# A nanobody against a Paenibacillus helix-turn-helix regulator

The surface this nanobody covers is a patch of helices and connecting loops on a helix-turn-helix transcriptional regulator from Paenibacillus. All structures and outcomes here, whether gains, losses or ties, are computational predictions rather than measurements.

Target: MNTEYDEQPVPMTTMDQVIHSFADHYQLTKRESEIMNLMVVYGYSNKELASHCMISEKTVKNHIEKIRNKVGAGSTRKLLSSFIVHQFTAQ

Starting nanobody: QVQLVESGGGLVQAGGSLRLSCAASGYTSSITAMGWYRQAPGKERELVAGISLSDGSTYYADSVKGRFTISRDNAKNTVYLQMNSLKPEDTAVYYCAASTTGYGPKTYWGQGTQVTVSS

Predicted structure:
């Protein structure tokens, strides 16, 4: 819709840059950042994460728990919300 | 596009060894993990072993720990599965897989190689 009415003329922060900034802020490992990217940007389920990363679903759940602990998020929904908020505060 | 070519399968007696190879070509710079799945007739495909191309960490299914070793060569486009102390229950088609994150995450699959372990 927006391409019919106007163009986005300025450089935009890529999702890769947002993931990097979030990972630096909360000191996520490279694996944890990969899982965040797949979960947030591509909507992967735990089963899809396990298949893509070639690890067990148990290990996926462990990684997500570690990410939540580092971020201070009591649920996956709150973890995703924290990522969205970071995009607006980290500019 | 990533293409995967497996080799090294075959018929072997129980207690024997085989070494599988998987060569990746195409847009290989976006590969973040490679590994091996297997599928026996009438069963679901299962992850056997995986290796991260970012840090070299490995994963093994409990059924193969201590018997199978995944590795990659210095060129980083080829992974191997060394299978020792083979058992009849290891009989399956073995598939190489590679996962990418570049232009959207994808998993690529080889055509598979048959491993048959006779008693």
């Amino acid at each position: 819709m927006n391409t019919e009415y106007d163009e986005q003329p300025v450089p935009m922060t890529t999702m890769d840059q947002v993931i990097h900034s979030f990972a630096d802020h909360y000191q996520l490992t490279k694996r944890e950042s990969e899982i965040m990217n797949l979960m947030v940007v591509y909507g992967y389920s735990n089963k899809e994460l396990a298949s893509h990363c070639m690890i067990s679903e148990k290990t996926v759940k462990n990684h997500i728990e570690k990410i939540r602990n580092k971020v201070g998020a009591g649920s996956t929904r709150k973890l995703l919300s924290s990522f969205i908020v970071h995009q607006f505060t980290a500019q | 596009q990533v293409q995967l070519v497996e080799s090294g399968g075959g018929l072997v007696q129980a207690g024997g060894s085989l070494r599988l190879s998987c060569a990746a070509s195409g847009y290989t710079s976006s590969i973040t993990a490679m590994g091996w799945y297997r599928q026996a007739p009438g069963k679901e495909r299962e992850l056997v072993a995986g290796i991260s191309l970012s840090d070299g960490s490995t994963y093994y299914a409990d059924s193969v720990k201590g018997r199978f070793t995944i590795s990659r060569d210095n060129a980083k486009n080829t992974v191997y599965l060394q299978m020792n102390s083979l058992k009849p229950e290891d009989t399956a088609v073995y598939y190489c897989a590679a996962s990418t994150t570049g232009y959207g995450p994808k998993t690529y699959w080889g055509q598979g190689t048959q491993v048959t372990v006779s008693s």

Numbering runs sequentially along each chain, without an antibody scheme. Each design adds one binder mutation to the template, the best design so far.

At the start, the binder's Ala33 and Leu47 rest against the target's Met54, and its Tyr59 against the neighboring Ile55. Binder residues Thr32, Tyr37, Ser99 and Thr100 supply hydrogen bonds.

## The Met54 loop and CDR3

What does G35W do? The binder's Gly35, in CDR1, only grazes the target's Met54. The mutation is strongly disfavored by the calculation, which finds no reliable binding pose. There is probably too little room beside Met54 for an added side chain.

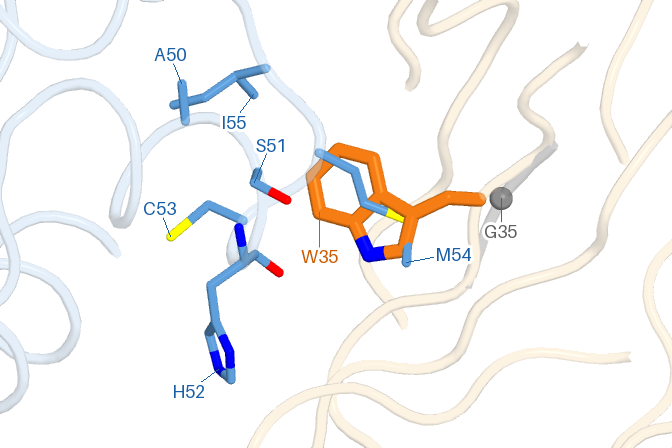
G35W overlaid on the template's pose near target residues Ala50 to Ile55, with the old side chain gray, the new one orange and the target's residues blue. Each close-up shows one of several predicted models, with close polar atoms joined by dashes; some don't hold up in repeat predictions, and the text doesn't count them.

How does G35I fare, with a branched aliphatic group replacing the same glycine beside the target's Met54? It is predicted to weaken binding greatly, again leaving no dependable pose. Isoleucine ordinarily suits a methionine partner, so space seems to matter more than hydrophobicity.

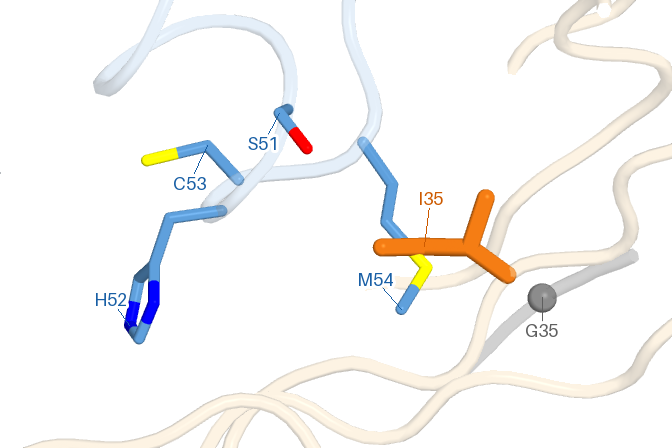
G35I overlaid on the template's pose near target residues Ser51 to Met54.

What follows from S99H in CDR3? The binder's Ser99 lies against the target's His52 and hydrogen-bonds to its backbone. The swap is predicted to be neutral. His99 loses that bond but packs against His52 and Met54. The binder's Tyr37 and Tyr59 also reach Met54, and its Thr101 meets the target's Leu38. Added packing may offset the lost bond.

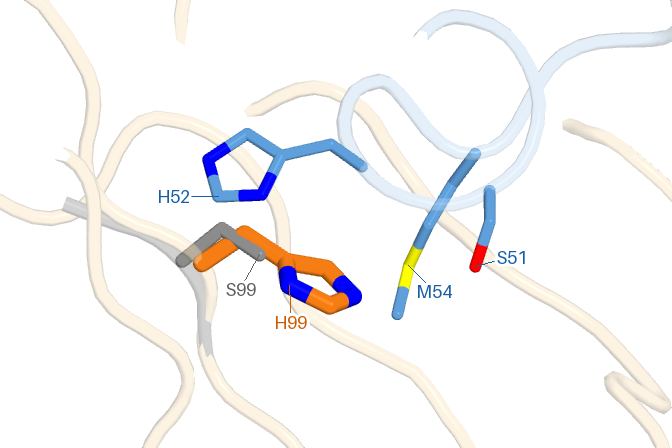
S99H with the target's Ser51, His52 and Met54, the old binder overlaid on the new pose.

What about P105I? The binder's Pro105, in CDR3, nestles against the target's Leu38, Tyr42 and Tyr44. This design comes out level in the prediction. The pose shifts, leaving Ile105 against the target's Tyr44 and Glu48. The binder's Thr32, Tyr37 and Asp55 gain contacts with the target's His52, Met54 and Lys30, respectively, apparently exchanging one fit for a comparable one.

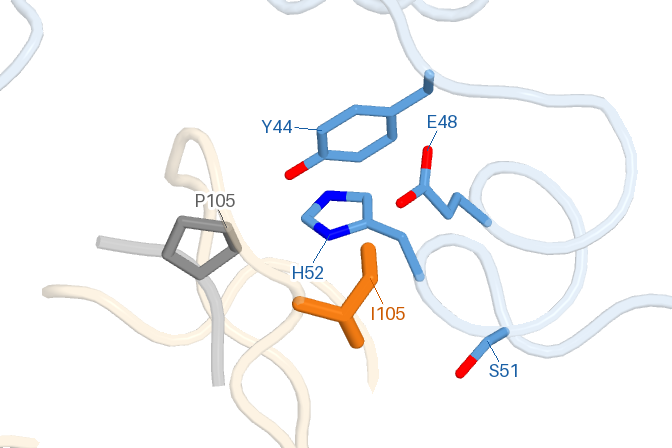
P105I with the target's Tyr44, Glu48, Ser51 and His52, the old binder overlaid on the new pose.

How does S99E compare, replacing the serine that bonds to the backbone of the target's His52? It comes out behind in the prediction, with no trustworthy pose. Since histidine is tolerated, size alone is an unlikely cause; a partly buried negative charge is more plausible.

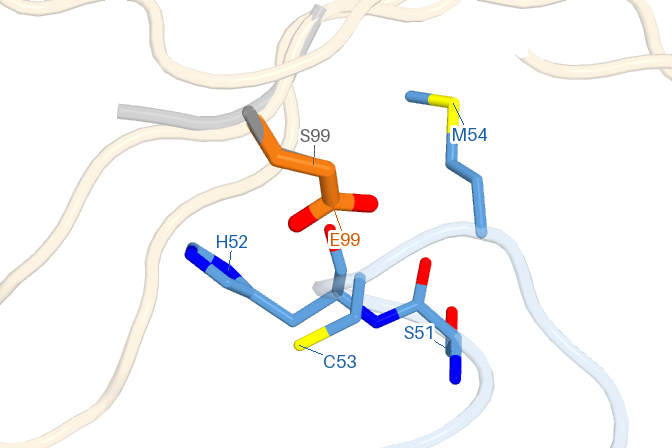
S99E overlaid on the template's pose near target residues Ser51 to Met54.

What happens with G35E, at the glycine skimming the target's Met54? It is predicted to be highly deleterious, and no convincing pose emerges. Glutamate probably meets the same crowding, with the extra cost of burying a charge.

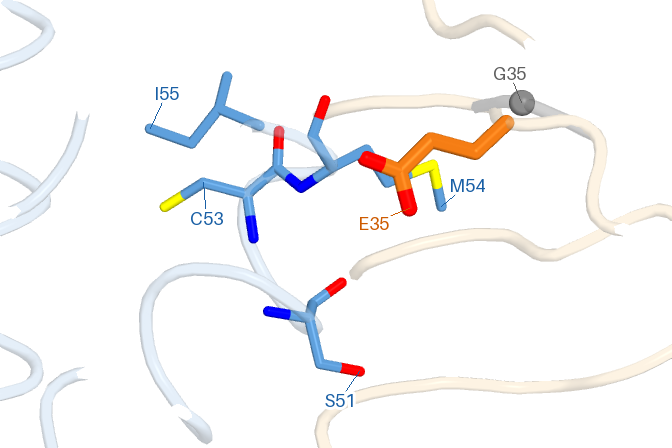
G35E overlaid on the template's pose near the target's Ser51, Cys53, Met54 and Ile55.

## Around Tyr42 and Met54

What is the effect of G104P? The binder's Gly104, in CDR3, brushes the target's Tyr42. The calculation has no clear preference. Pro104 touches Tyr42 just as lightly, while the binder's Tyr103 settles against the target's Met12 and Tyr42. The loop seems to accept proline's rigidity, but the added contacts bring no evident gain.

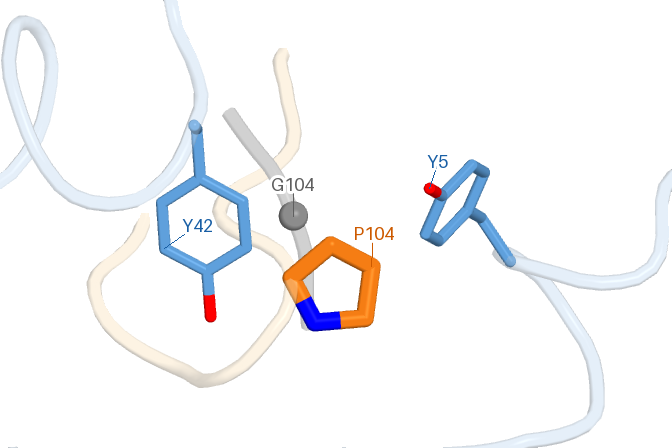
G104P with the target's Tyr5 and Tyr42.

Does A97T matter? The binder's Ala97, at the base of CDR3, has marginal contact with the target's Met54. Predicted binding stays about the same. Thr97 remains at the fringe of Met54, suggesting room for a slightly larger group but little for it to do.

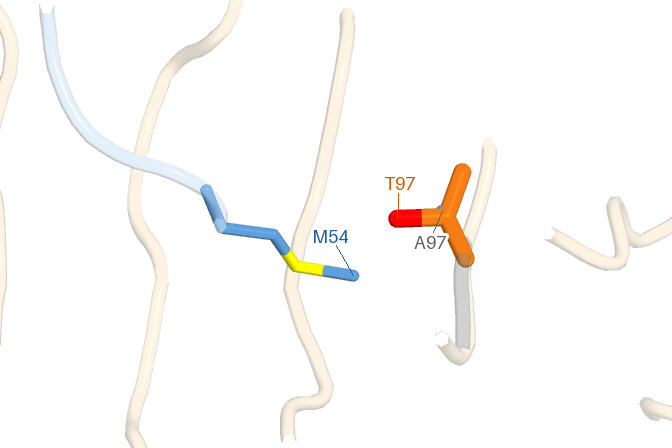
A97T with the target's Met54, the old binder overlaid on the new pose.

Where does G50K land? The binder's Gly50, in CDR2, also skims the target's Met54. The design comes out far behind in the prediction, without a credible pose. A long, charged side chain likely intrudes on the space that the methionine occupies.

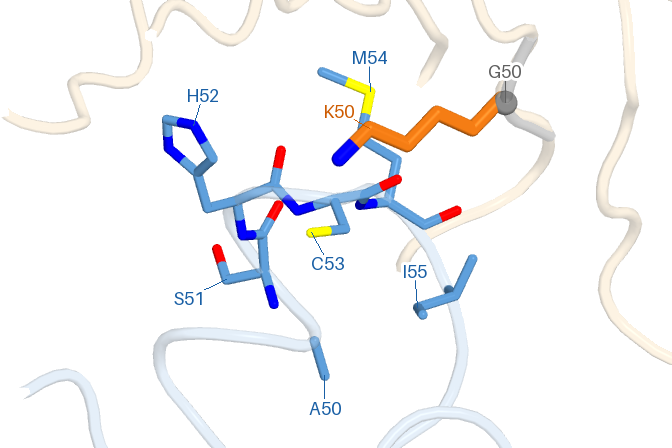
G50K overlaid on the template's pose near target residues Ala50 to Ile55.

And G35S, which gives the glycine beside the target's Met54 a small polar side chain? This too is heavily disfavored by the calculation, and no pose is reliable. Large, hydrophobic, charged and small replacements all fare poorly, which suggests that the absence of a side chain is what counts.

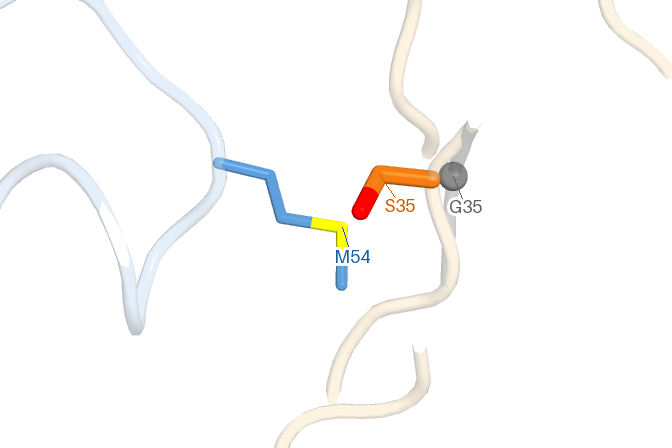
G35S overlaid on the template's pose near the target's Met54.

What comes of T101H? The binder's Thr101, in CDR3, lightly touches the target's Glu34 and His52. The mutation is predicted to be neutral. His101 grazes the target's Asn37 instead, and the backbone of the binder's Gly102 hydrogen-bonds to the target's Tyr42. Position 101 appears peripheral, and the starting sequence is still the template.

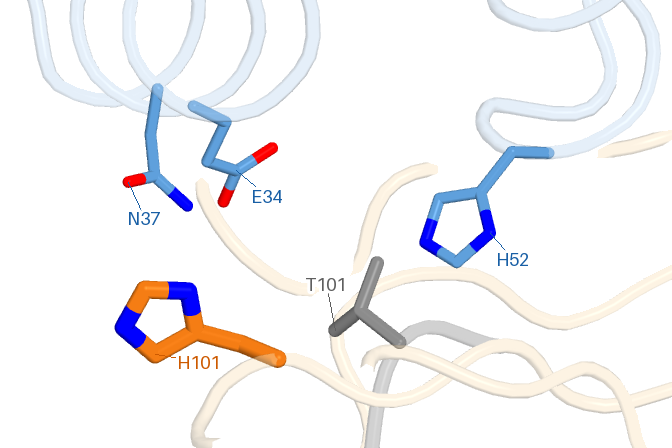
T101H with the target's Glu34, Asn37 and His52.

How does Y103P turn out? The binder's Tyr103, in CDR3, has no lasting contact with the target. The change is predicted to strengthen binding, and this design becomes the template. Pro103 packs against the target's Met12, and the binder's Gly102 backbone bonds to the target's Tyr42. That bond also appears with T101H, without benefit, so proline's nonpolar packing or its stiffening of the loop is the likelier explanation.

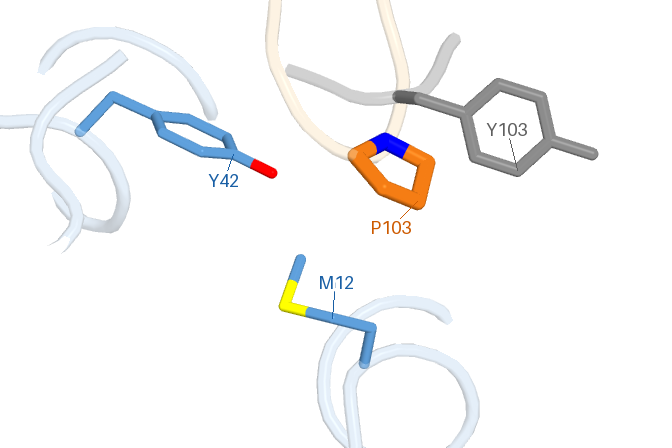
Y103P with the target's Met12 and Tyr42.

## From Lys30 to Met54

What does A33N do on this template? Here the binder's Ala33, in CDR1, makes only light contact with the target's His52, Cys53 and Met54. The mutation is favored by the calculation and is carried forward with Y103P. Asn33 hydrogen-bonds to the target's Arg31, Glu34 and His52 backbone and packs against Cys53, while the binder's Thr32 gains a bond to His52.

In exchange, the binder's Tyr37 loses its bond to the target's Ser51 backbone, its Thr100 lets go of His52, and its Pro105 leaves Leu38. An amide both donates and accepts hydrogen bonds, so it suits the oppositely charged Arg31 and Glu34, and this network probably outweighs the losses.

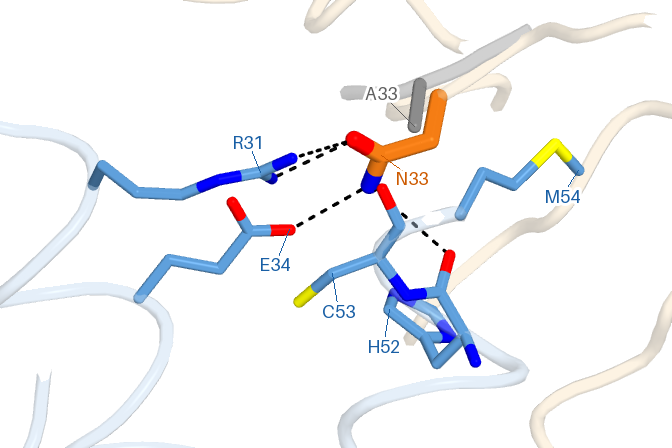
A33N with the target's Arg31, Glu34, His52, Cys53 and Met54.

How does G50R fare at the CDR2 glycine bordering the target's Met54? It is predicted to weaken binding sharply, and no dependable pose is found. As with lysine, length or positive charge could be responsible; these mutations cannot separate the two.

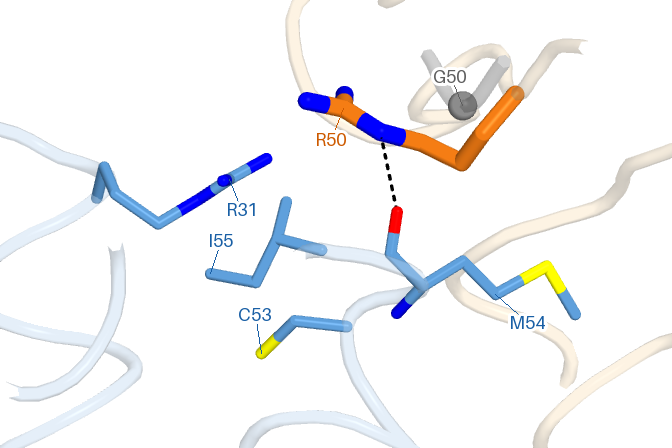
G50R overlaid on the template's pose near the target's Arg31, Cys53, Met54 and Ile55.

What is the effect of T107L? The binder's Thr107, late in CDR3, makes no consistent target contact. The mutation is predicted to be beneficial and joins the template. Leu107 just reaches the target's Ser51 and Met54, and the binder's Pro105 regains the target's Leu38. Leucine may extend the nonpolar rim around Met54 or help seat CDR3, though such light contacts explain the gain only partly.

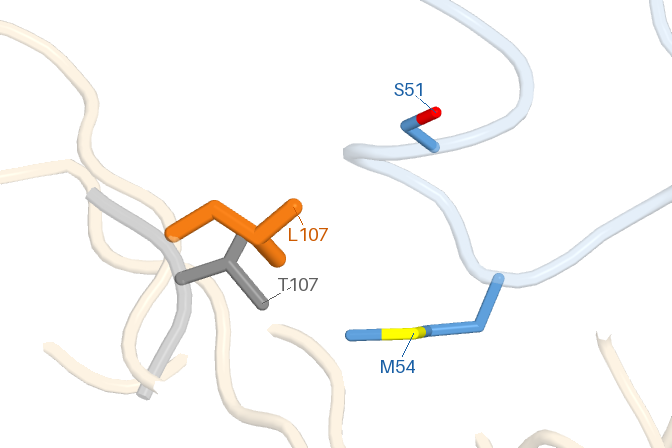
T107L with the target's Ser51 and Met54.

What about S54N? The binder's Ser54, in CDR2, grazes the target's Lys30. The prediction is essentially unchanged, so the template keeps serine. Asn54 brushes the target's Lys30 and Glu34, probably too loosely for its amide to contribute.

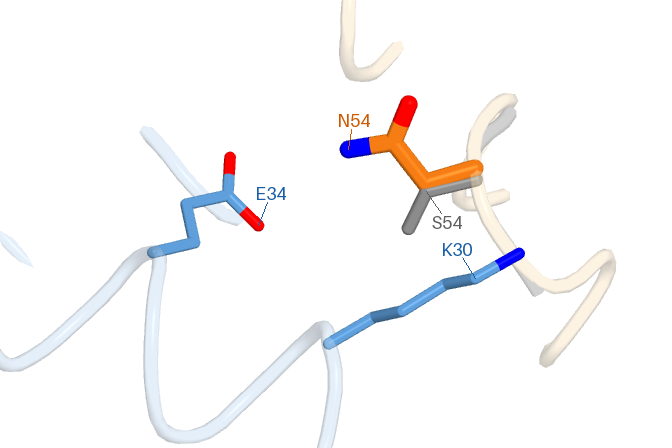
S54N with the target's Lys30 and Glu34.

## The whole interface

The best design combines A33N, Y103P and T107L. It comes out far ahead of the start in the prediction, and its interface is modelled with moderate confidence.

Final nanobody: QVQLVESGGGLVQAGGSLRLSCAASGYTSSITNMGWYRQAPGKERELVAGISLSDGSTYYADSVKGRFTISRDNAKNTVYLQMNSLKPEDTAVYYCAASTTGPGPKLYWGQGTQVTVSS

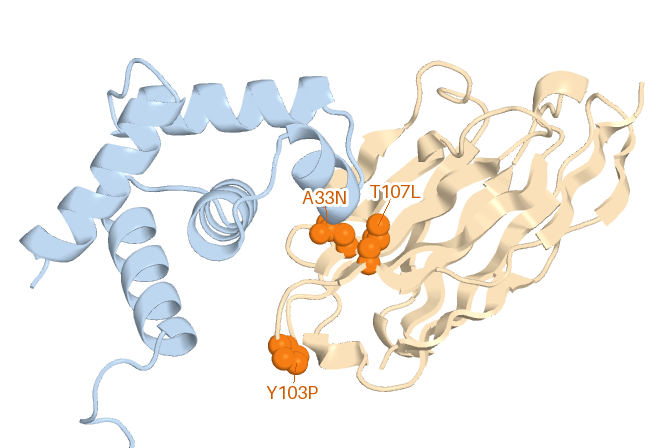
The final complex, with the target pale blue, the binder pale orange and the side chains that differ from the start as orange spheres.

The predictions favor a nonpolar cradle for the target's Met54, formed by the binder's Tyr37, Leu47 and Ala97, with its Tyr59 covering the target's Ile55 and Ser56. Beside it, they favor uncharged hydrogen-bonding side chains: the binder's Thr32, Asn33 and Ser99 together engage the target's Arg31, Glu34 and His52.

In CDR3, Pro105 covers the target's Leu38, Tyr42 and Tyr44, although isoleucine does about as well. The calculation prefers proline at binder position 103 and leucine at 107, and is indifferent to the swaps tried at 54, 97, 101 and 104. It disfavors glutamate at 99 and, above all, every tested replacement of the binder's Gly35 and Gly50, which appear to leave room for the target's Met54.